# Mutations in a minibinder directed at a DUF3247 family protein

The site on this DUF3247 family protein from Xanthomonadaceae posed a problem of mixed chemistry. Its strands presented aromatic and aliphatic side chains among charged ones, so a binder had to cover nonpolar surface without stranding charges away from water.

Target sequence: MSKYAERVHTDRNKIAELEALVTQLPSEARVALLLEDGRQLRGTVPVQPTVQIFRDAQEQEGVNALLRLDDLADPSHQHHLWLDQVRKVTPLGSF

Starting minibinder, 67 residues: SELSPKERRRLAISLAAYRPEYAMLSEEEALEAVRELVRRGISREELRRKADDFFIEFVERLKREMQ

In silico complex, binder last:
């Protein structure tokens, strides 16, 4: 069964960027995310994302990652994001 | 109505873009997720904020079929 994404990545540098983001998002981390559209989200990462294989509309294989972020101010509010839309991760520290 | 393989692929992509938490659903689960959006009464205006045109027209078609 194939999984589909709007965007997949095959470029070495982009894949390395995704993997570097993953290392900044371990389970239970509290972080601020700067998104590619300029929004900033703050929250807790319940489970570290994993870079996975997806296919695009042309059936080309590439990678992306799914990220869940539980909103810091309202933890019942879950943000679900494609990791390629995250520009920067800033740690917020622990309690 | 029936969906061609191309339409199923396009729907899966559009659904994953609209709600990334659905990217790992099977095709059957994805279609049921869209039916649930229709049952909950999702409006064209709400869809337009982040759904692509294919998804909007698919949902509108499904609304008519479920009447």
């Amino acid at each position: 069964m194939s999984k589909y994404a709007e965007r997949v990545h095959t470029d070495r540098n982009k894949i390395a960027e995704l993997e570097a983001l993953v290392t900044q998002l371990p389970s239970e981390a509290r972080v601020a995310l700067l998104l590619e559209d300029g929004r900033q989200l703050r929250g807790t990462v319940p489970v570290q994302p994993t870079v996975q294989i997806f296919r695009d509309a042309q059936e080309q294989e590439g990678v992306n990652a799914l990220l869940r972020l539980d909103d810091l101010a309202d933890p019942s509010h879950q943000h679900h994001l494609w990791l390629d839309q995250v520009r920067k991760v800033t740690p917020l520290g622990s309690f | 109505s029936e969906l061609s393989p191309k339409e199923r692929r396009r729907l899966a992509i559009s659904l994953a873009a609209y709600r990334p938490e659905y990217a790992m659903l099977s095709e059957e689960e994805a279609l049921e997720a869209v039916r649930e959006l229709v049952r909950r009464g999702i409006s064209r205006e709400e869809l337009r904020r982040k759904a692509d045109d294919f998804f909007i027209e698919f949902v509108e078609r499904l609304k008519r079929e479920m009447q």

All structures and outcomes here came from computation, not measurement. Initially, the binder's first helix lay against target Tyr4 and its neighbours, while the following loop met a patch including target Phe54, Leu66, His80 and Trp82. Each trial modified the running best, and mutations were carried forward only where stated.

Trial 1. A17S+E21G changed binder Ala17, which touched target Glu6 from the first helix, and loop residue Glu21, which touched target His80. Predicted affinity fell. No reliable pose emerged; glycine may have loosened the loop, although the two effects could not be separated.

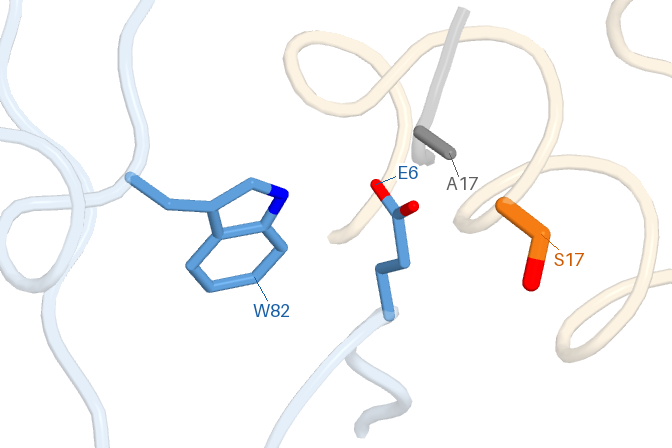
A17S is shown with the old side chain in gray, the new one in orange, and target Glu6 and Trp82 in blue. Here and below, any dashes link polar atoms that lie close in one sampled model; some don't hold up in repeat predictions, and the text doesn't count them.

Trial 2. I13R+E21A replaced first-helix Ile13, nestled among target Tyr4, Ala5, Glu6 and Ala57, and again changed the partner of target His80. The variant ranked lower and could not be placed with confidence. Crowding by arginine or loss of the glutamate contact could have been responsible.

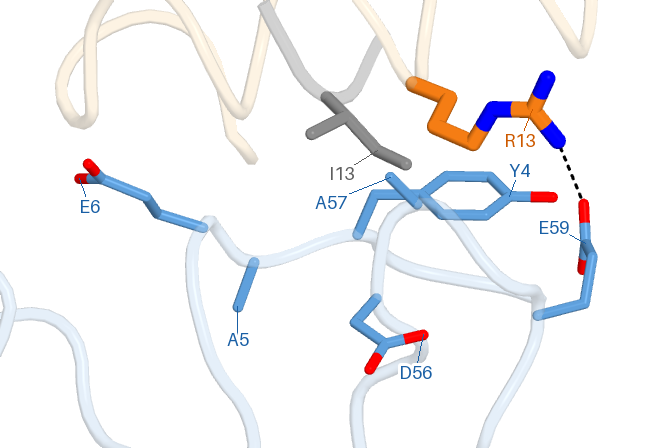
I13R is shown with target Tyr4, Ala5, Glu6 and Ala57.

Trial 3. A23E altered the binder's loop alanine that rested on target Leu66 and Trp82. The modelled interaction got weaker. Its geometry was uncertain, but a larger, charged side chain probably suited this nonpolar patch poorly.

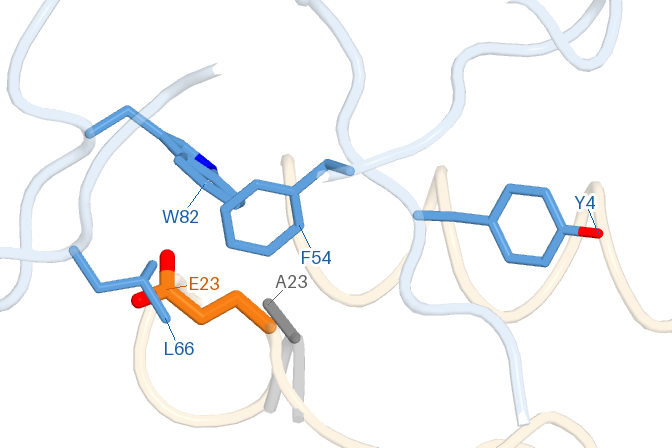
A23E is overlaid on the earlier pose, with target Leu66 and Trp82.

Trial 4. K63E reversed the charge of a fourth-helix lysine that had no persistent target contact. The ranking was essentially unchanged. Glutamate found no steady partner either, suggesting that this distant charge mattered little.

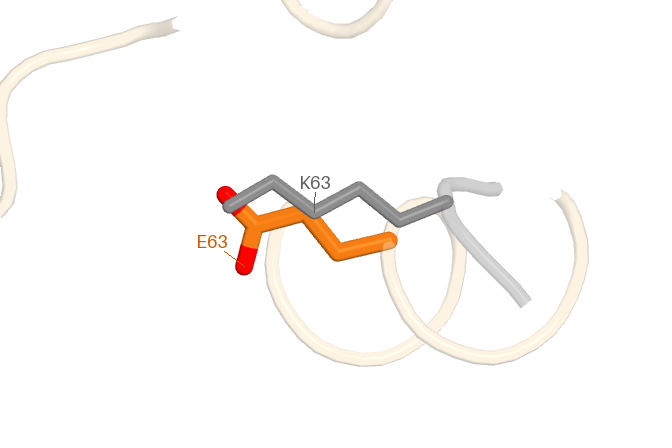
K63E is shown with no target residue near enough to draw.

Trial 5. R9E+A23P changed first-helix Arg9, which touched target Tyr4 and formed a salt bridge with target Glu59, and the loop alanine on target Leu66 and Trp82. This was a poorer predicted binder, with no dependable pose. Repulsion from Glu59 and distortion of the loop by proline were both plausible.

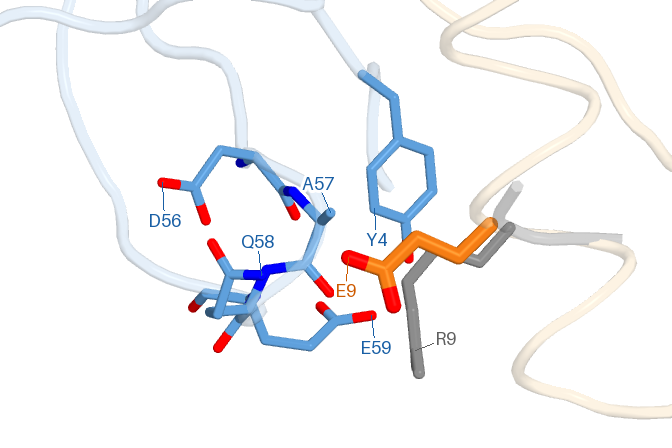
R9E is overlaid on the earlier pose, with target Tyr4 and Glu59.

Trial 6. I13A+A16R shortened binder Ile13, beside target Tyr4 and Ala57, and enlarged first-helix Ala16, whose backbone hydrogen-bonded to target Trp82. The pair was inferior by the score, and its contacts were unresolved. Alanine may have left a gap, or arginine may have lacked room.

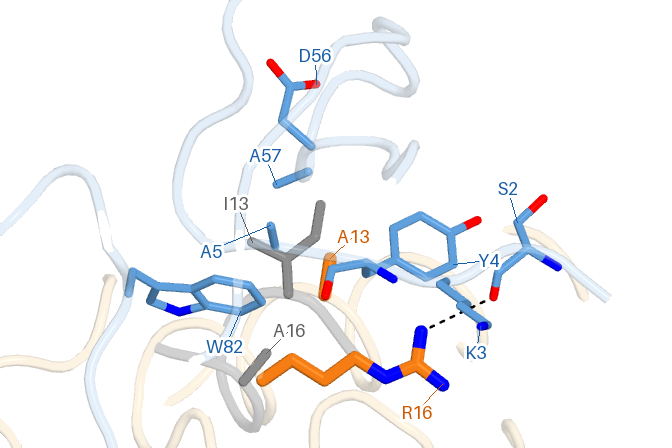
I13A+A16R is shown with target Tyr4, Ala57 and Trp82.

Trial 7. P20W+M24Q changed two binder loop residues: Pro20, against target His80, Leu81 and Trp82, and Met24, against target Lys3, Phe54 and Leu66. Predicted affinity dropped, and no convincing arrangement was found. Either exchanging rigid proline for a bulky ring or making position 24 polar could have disrupted packing.

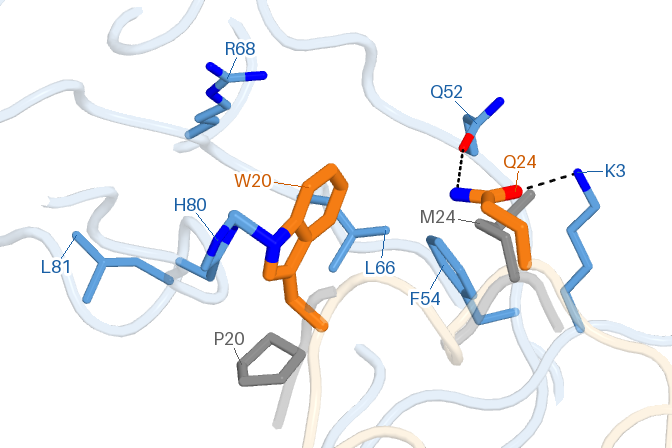
P20W+M24Q is shown with target Phe54, Leu66, His80 and Leu81.

Trial 8. A16K+S26N replaced the alanine whose backbone bonded to target Trp82 and a loop serine that only grazed target Met1. The design ranked lower, with uncertain placement. As with arginine earlier, a long cation may not have fitted at position 16, but neither was tested alone.

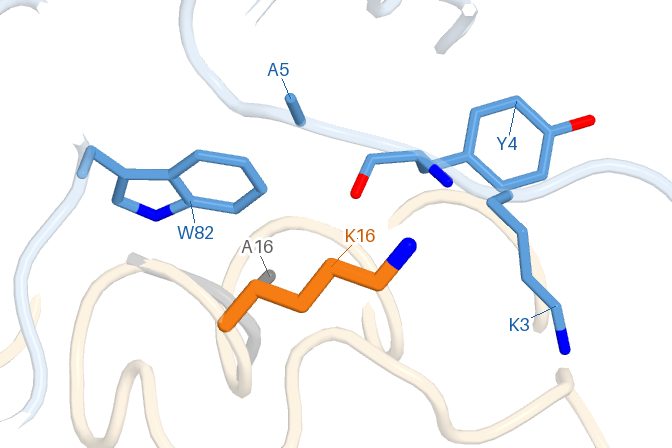
A16K is overlaid on the earlier pose, with target Tyr4 and Trp82.

Trial 9. A23T put threonine in place of the alanine facing target Leu66 and Trp82. The modelled interaction weakened, leaving no trustworthy pose. Since threonine is uncharged, bulk or polarity alone appeared enough to disturb this position.

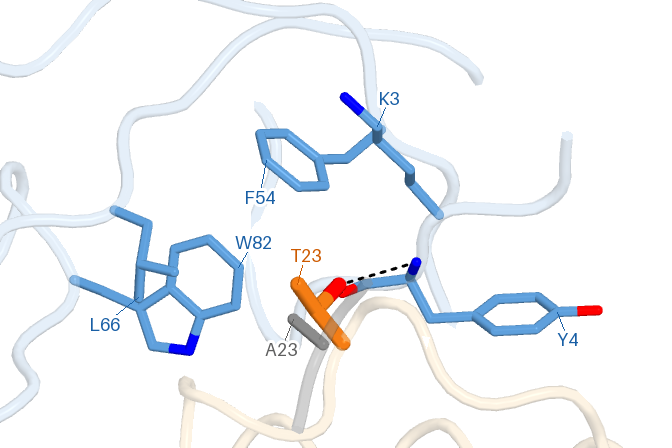
A23T is shown with target Tyr4, Leu66 and Trp82.

Trial 10. A17L+L25F enlarged the alanine beside target Glu6 and a loop leucine with no lasting target contact. Predicted affinity stayed about level, and neither mutation was kept. Binder Leu17 still touched Glu6, while Phe25 remained unengaged. Target Tyr4 gained packing from binder Ala16 and a hydrogen bond from binder Glu27. However, the binder lost its backbone bond to target Trp82, along with the packing of Arg9 on target Glu59 and Ile13 on target Glu6. These changes may have cancelled out.

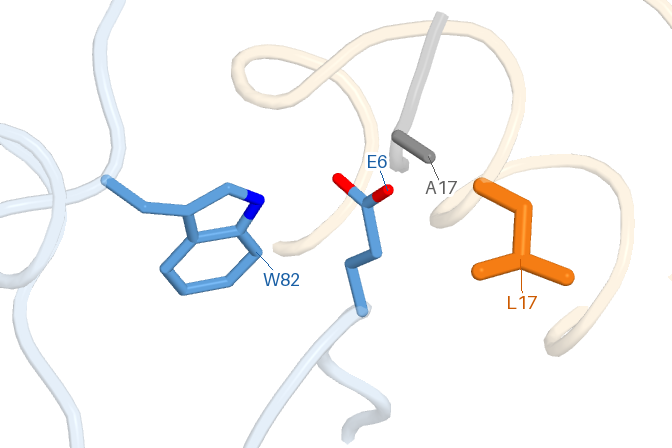
A17L is shown with target Glu6 and Trp82.

Trial 11. E21R reversed the charge of the loop residue lying against target His80. The result was a poorer predicted binder. No new contacts could be assigned, but the histidine's surroundings may have preferred an acidic partner.

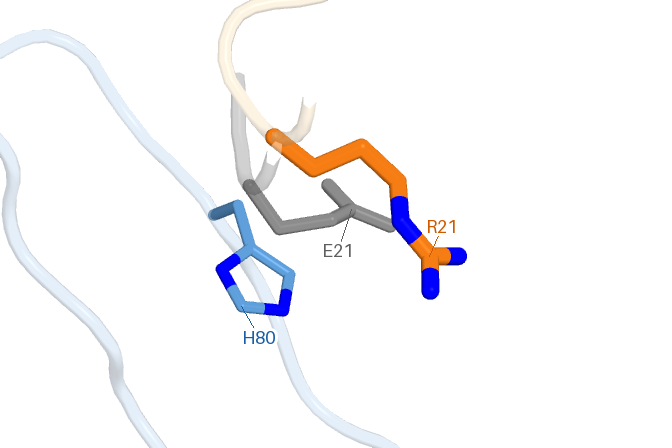
E21R is shown with target His80.

Trial 12. R9W+S26I replaced the arginine contacting target Tyr4 and Glu59 and the serine that brushed target Met1. The variant ranked below the running best and had no well-defined pose. Tryptophan may have been too bulky, although isoleucine could also have disturbed the loop.

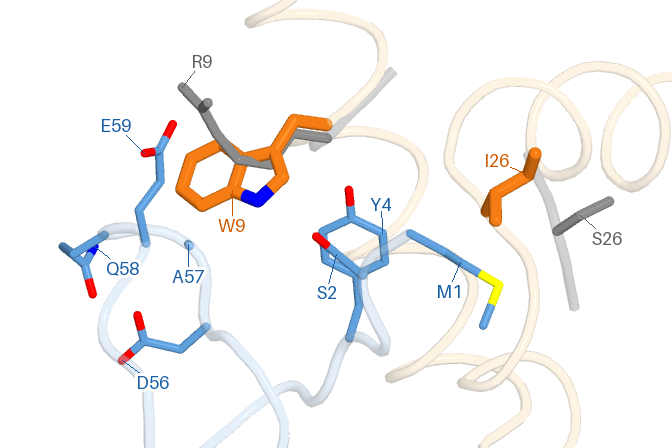
R9W+S26I is shown with target Met1, Tyr4 and Glu59.

Trial 13. E21T substituted a short, neutral residue for the glutamate against target His80. Predicted affinity fell, and the binder's position was unclear. The arginine result therefore seemed to reflect, at least partly, the loss of glutamate's reach or charge.

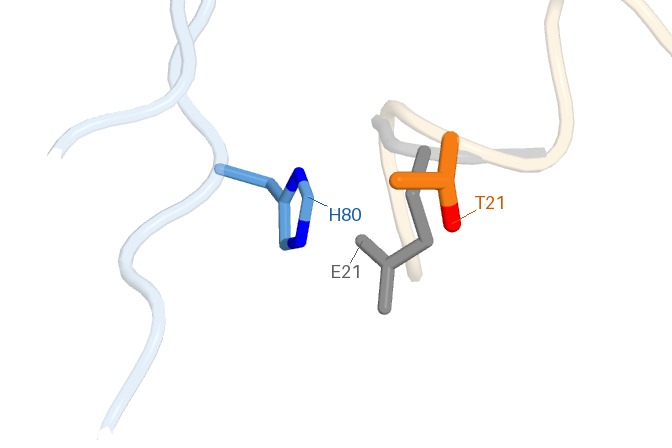
E21T is shown with target His80.

Trial 14. S14I+I42V changed a first-helix serine and a loop isoleucine, neither in sustained contact with the target. The design was inferior by the score and could not be positioned reliably. Interface contacts did not explain this result.

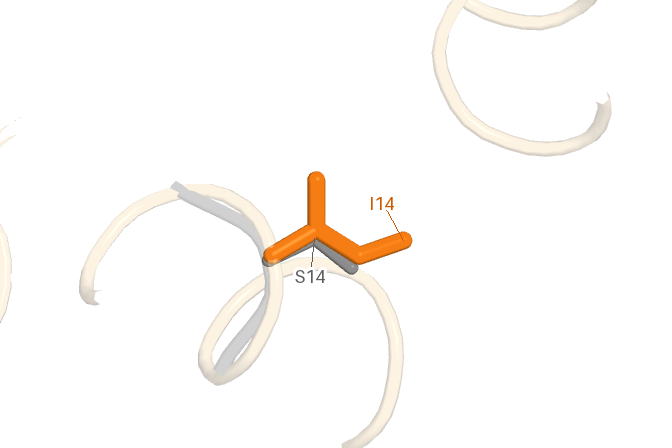
S14I is shown with no target residue within drawing range.

Trial 15. I13V trimmed one carbon from the isoleucine touching target Tyr4, Ala5, Glu6 and Ala57. Predicted affinity rose sharply, and the variant became the running best. Valine kept those partners except Ala5, so added contacts did not explain the gain. A slightly smaller branched side chain may have seated the helix more comfortably while preserving packing that alanine could not supply.

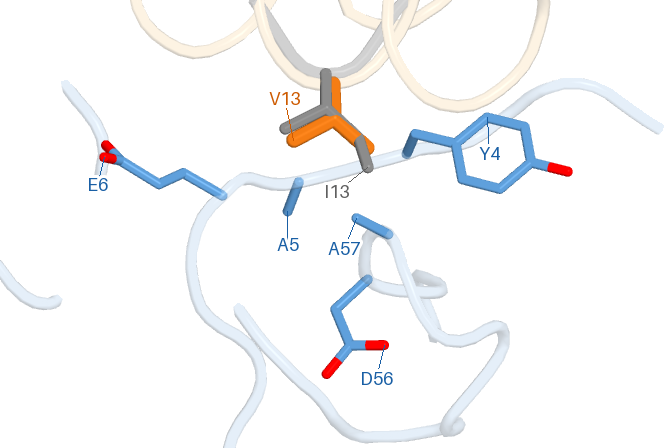
I13V is shown with target Tyr4, Ala5, Glu6 and Ala57.

Trial 16. P20L+E21D, made on the Val13 design, replaced the proline against target His80, Leu81 and Trp82 and shortened the glutamate against His80. The modelled interaction became far weaker, with no credible pose. The loop may have needed proline's rigidity, glutamate's length or both; keeping the negative charge was not enough.

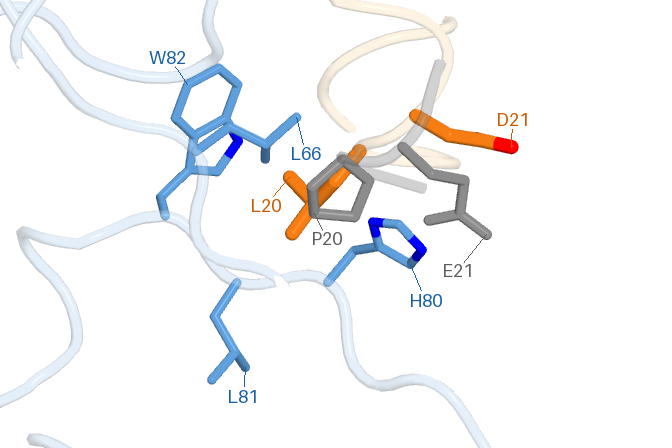
P20L+E21D is shown with target His80, Leu81 and Trp82.

Trial 17. R9L+F58M replaced the arginine that touched target Tyr4 and paired with target Glu59, plus a fourth-helix phenylalanine outside the interface. The variant ranked higher and became the running best. Binder Leu9 gave up the salt bridge but lay against target Tyr4, Ala57 and Glu59, while binder Met58 had no steady target partner. Binder Val13 also reached target Asp56, Ala16 met target Tyr4, and Ala23 formed a backbone-to-backbone hydrogen bond with that tyrosine. Closer nonpolar packing may have outweighed the salt bridge, although neither mutation was isolated.

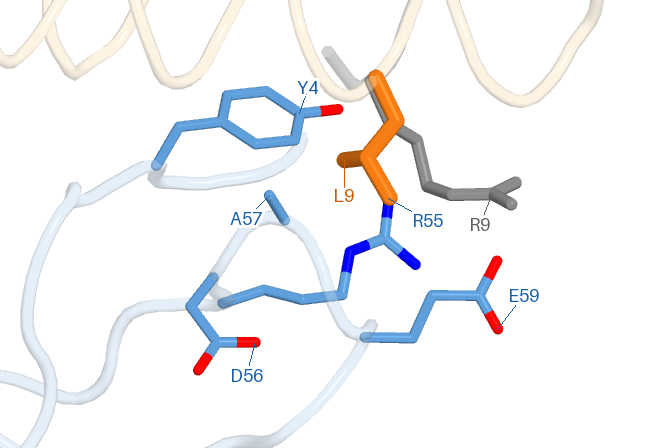
R9L is shown with target Tyr4, Ala57 and Glu59.

Trial 18. A23L+E27R changed the alanine that touched target Leu66 and Trp82 and bonded to the backbone of target Tyr4, together with second-helix Glu27, which packed against and hydrogen-bonded to the same tyrosine. Predicted affinity fell steeply, and the new contacts could not be established. Leucine may have overfilled position 23 despite being nonpolar, or arginine may have broken the tyrosine contact.

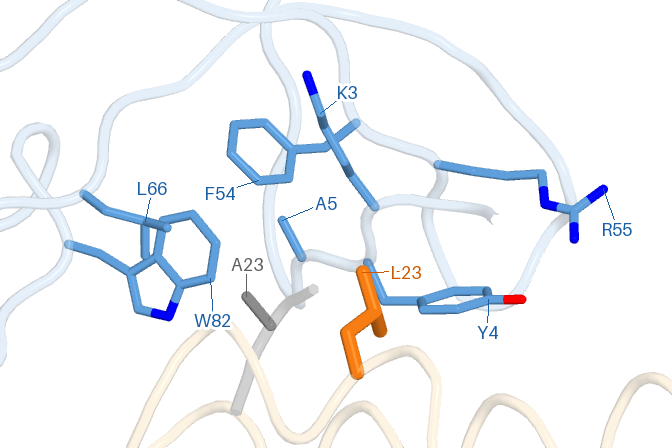
A23L is overlaid on the earlier pose, with target Tyr4, Leu66 and Trp82.

The best design overall came from trial 17 and carried R9L+I13V+F58M. It ranked far above the start, and its interface was predicted with confidence.

Final sequence: SELSPKERLRLAVSLAAYRPEYAMLSEEEALEAVRELVRRGISREELRRKADDFFIEMVERLKREMQ

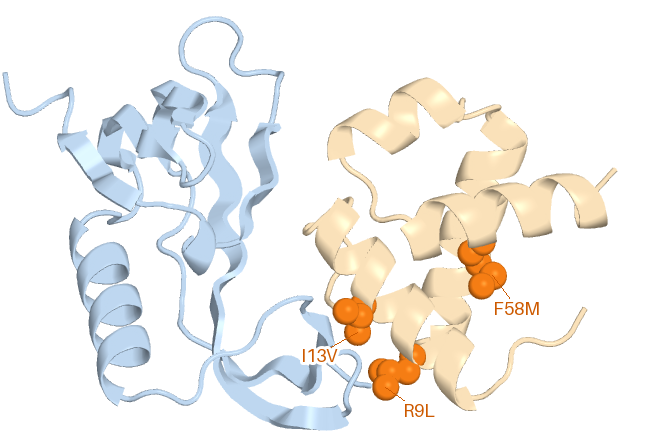
The final complex is shown with the target in pale blue, the binder in pale orange, and side chains differing from the start as orange spheres.

Taken together, the predictions favored compact nonpolar side chains around target Tyr4, supplied by binder Leu9, Ala12, Val13 and Ala16 and supported by a hydrogen bond from binder Glu27. Valine at position 13 had the clearest evidence, whereas leucine at position 9 was assessed only alongside F58M. Position 17, beside target Glu6, appeared to accept leucine as well as alanine.

In the binder's loop, the predictions favored Pro20 against target His80, Leu81 and Trp82, Glu21 beside target His80, a small Ala23 on target Leu66 and Trp82, and nonpolar Met24 against target Phe54. Single mutations argued against replacing Glu21 or putting larger polar residues at position 23. Paired mutations suggested, less firmly, avoiding long cations at positions 13 and 16, glutamate or tryptophan at position 9, and loss of Pro20. At this site, the modelled interaction appeared to benefit more from a close fit than from added bulk or charge.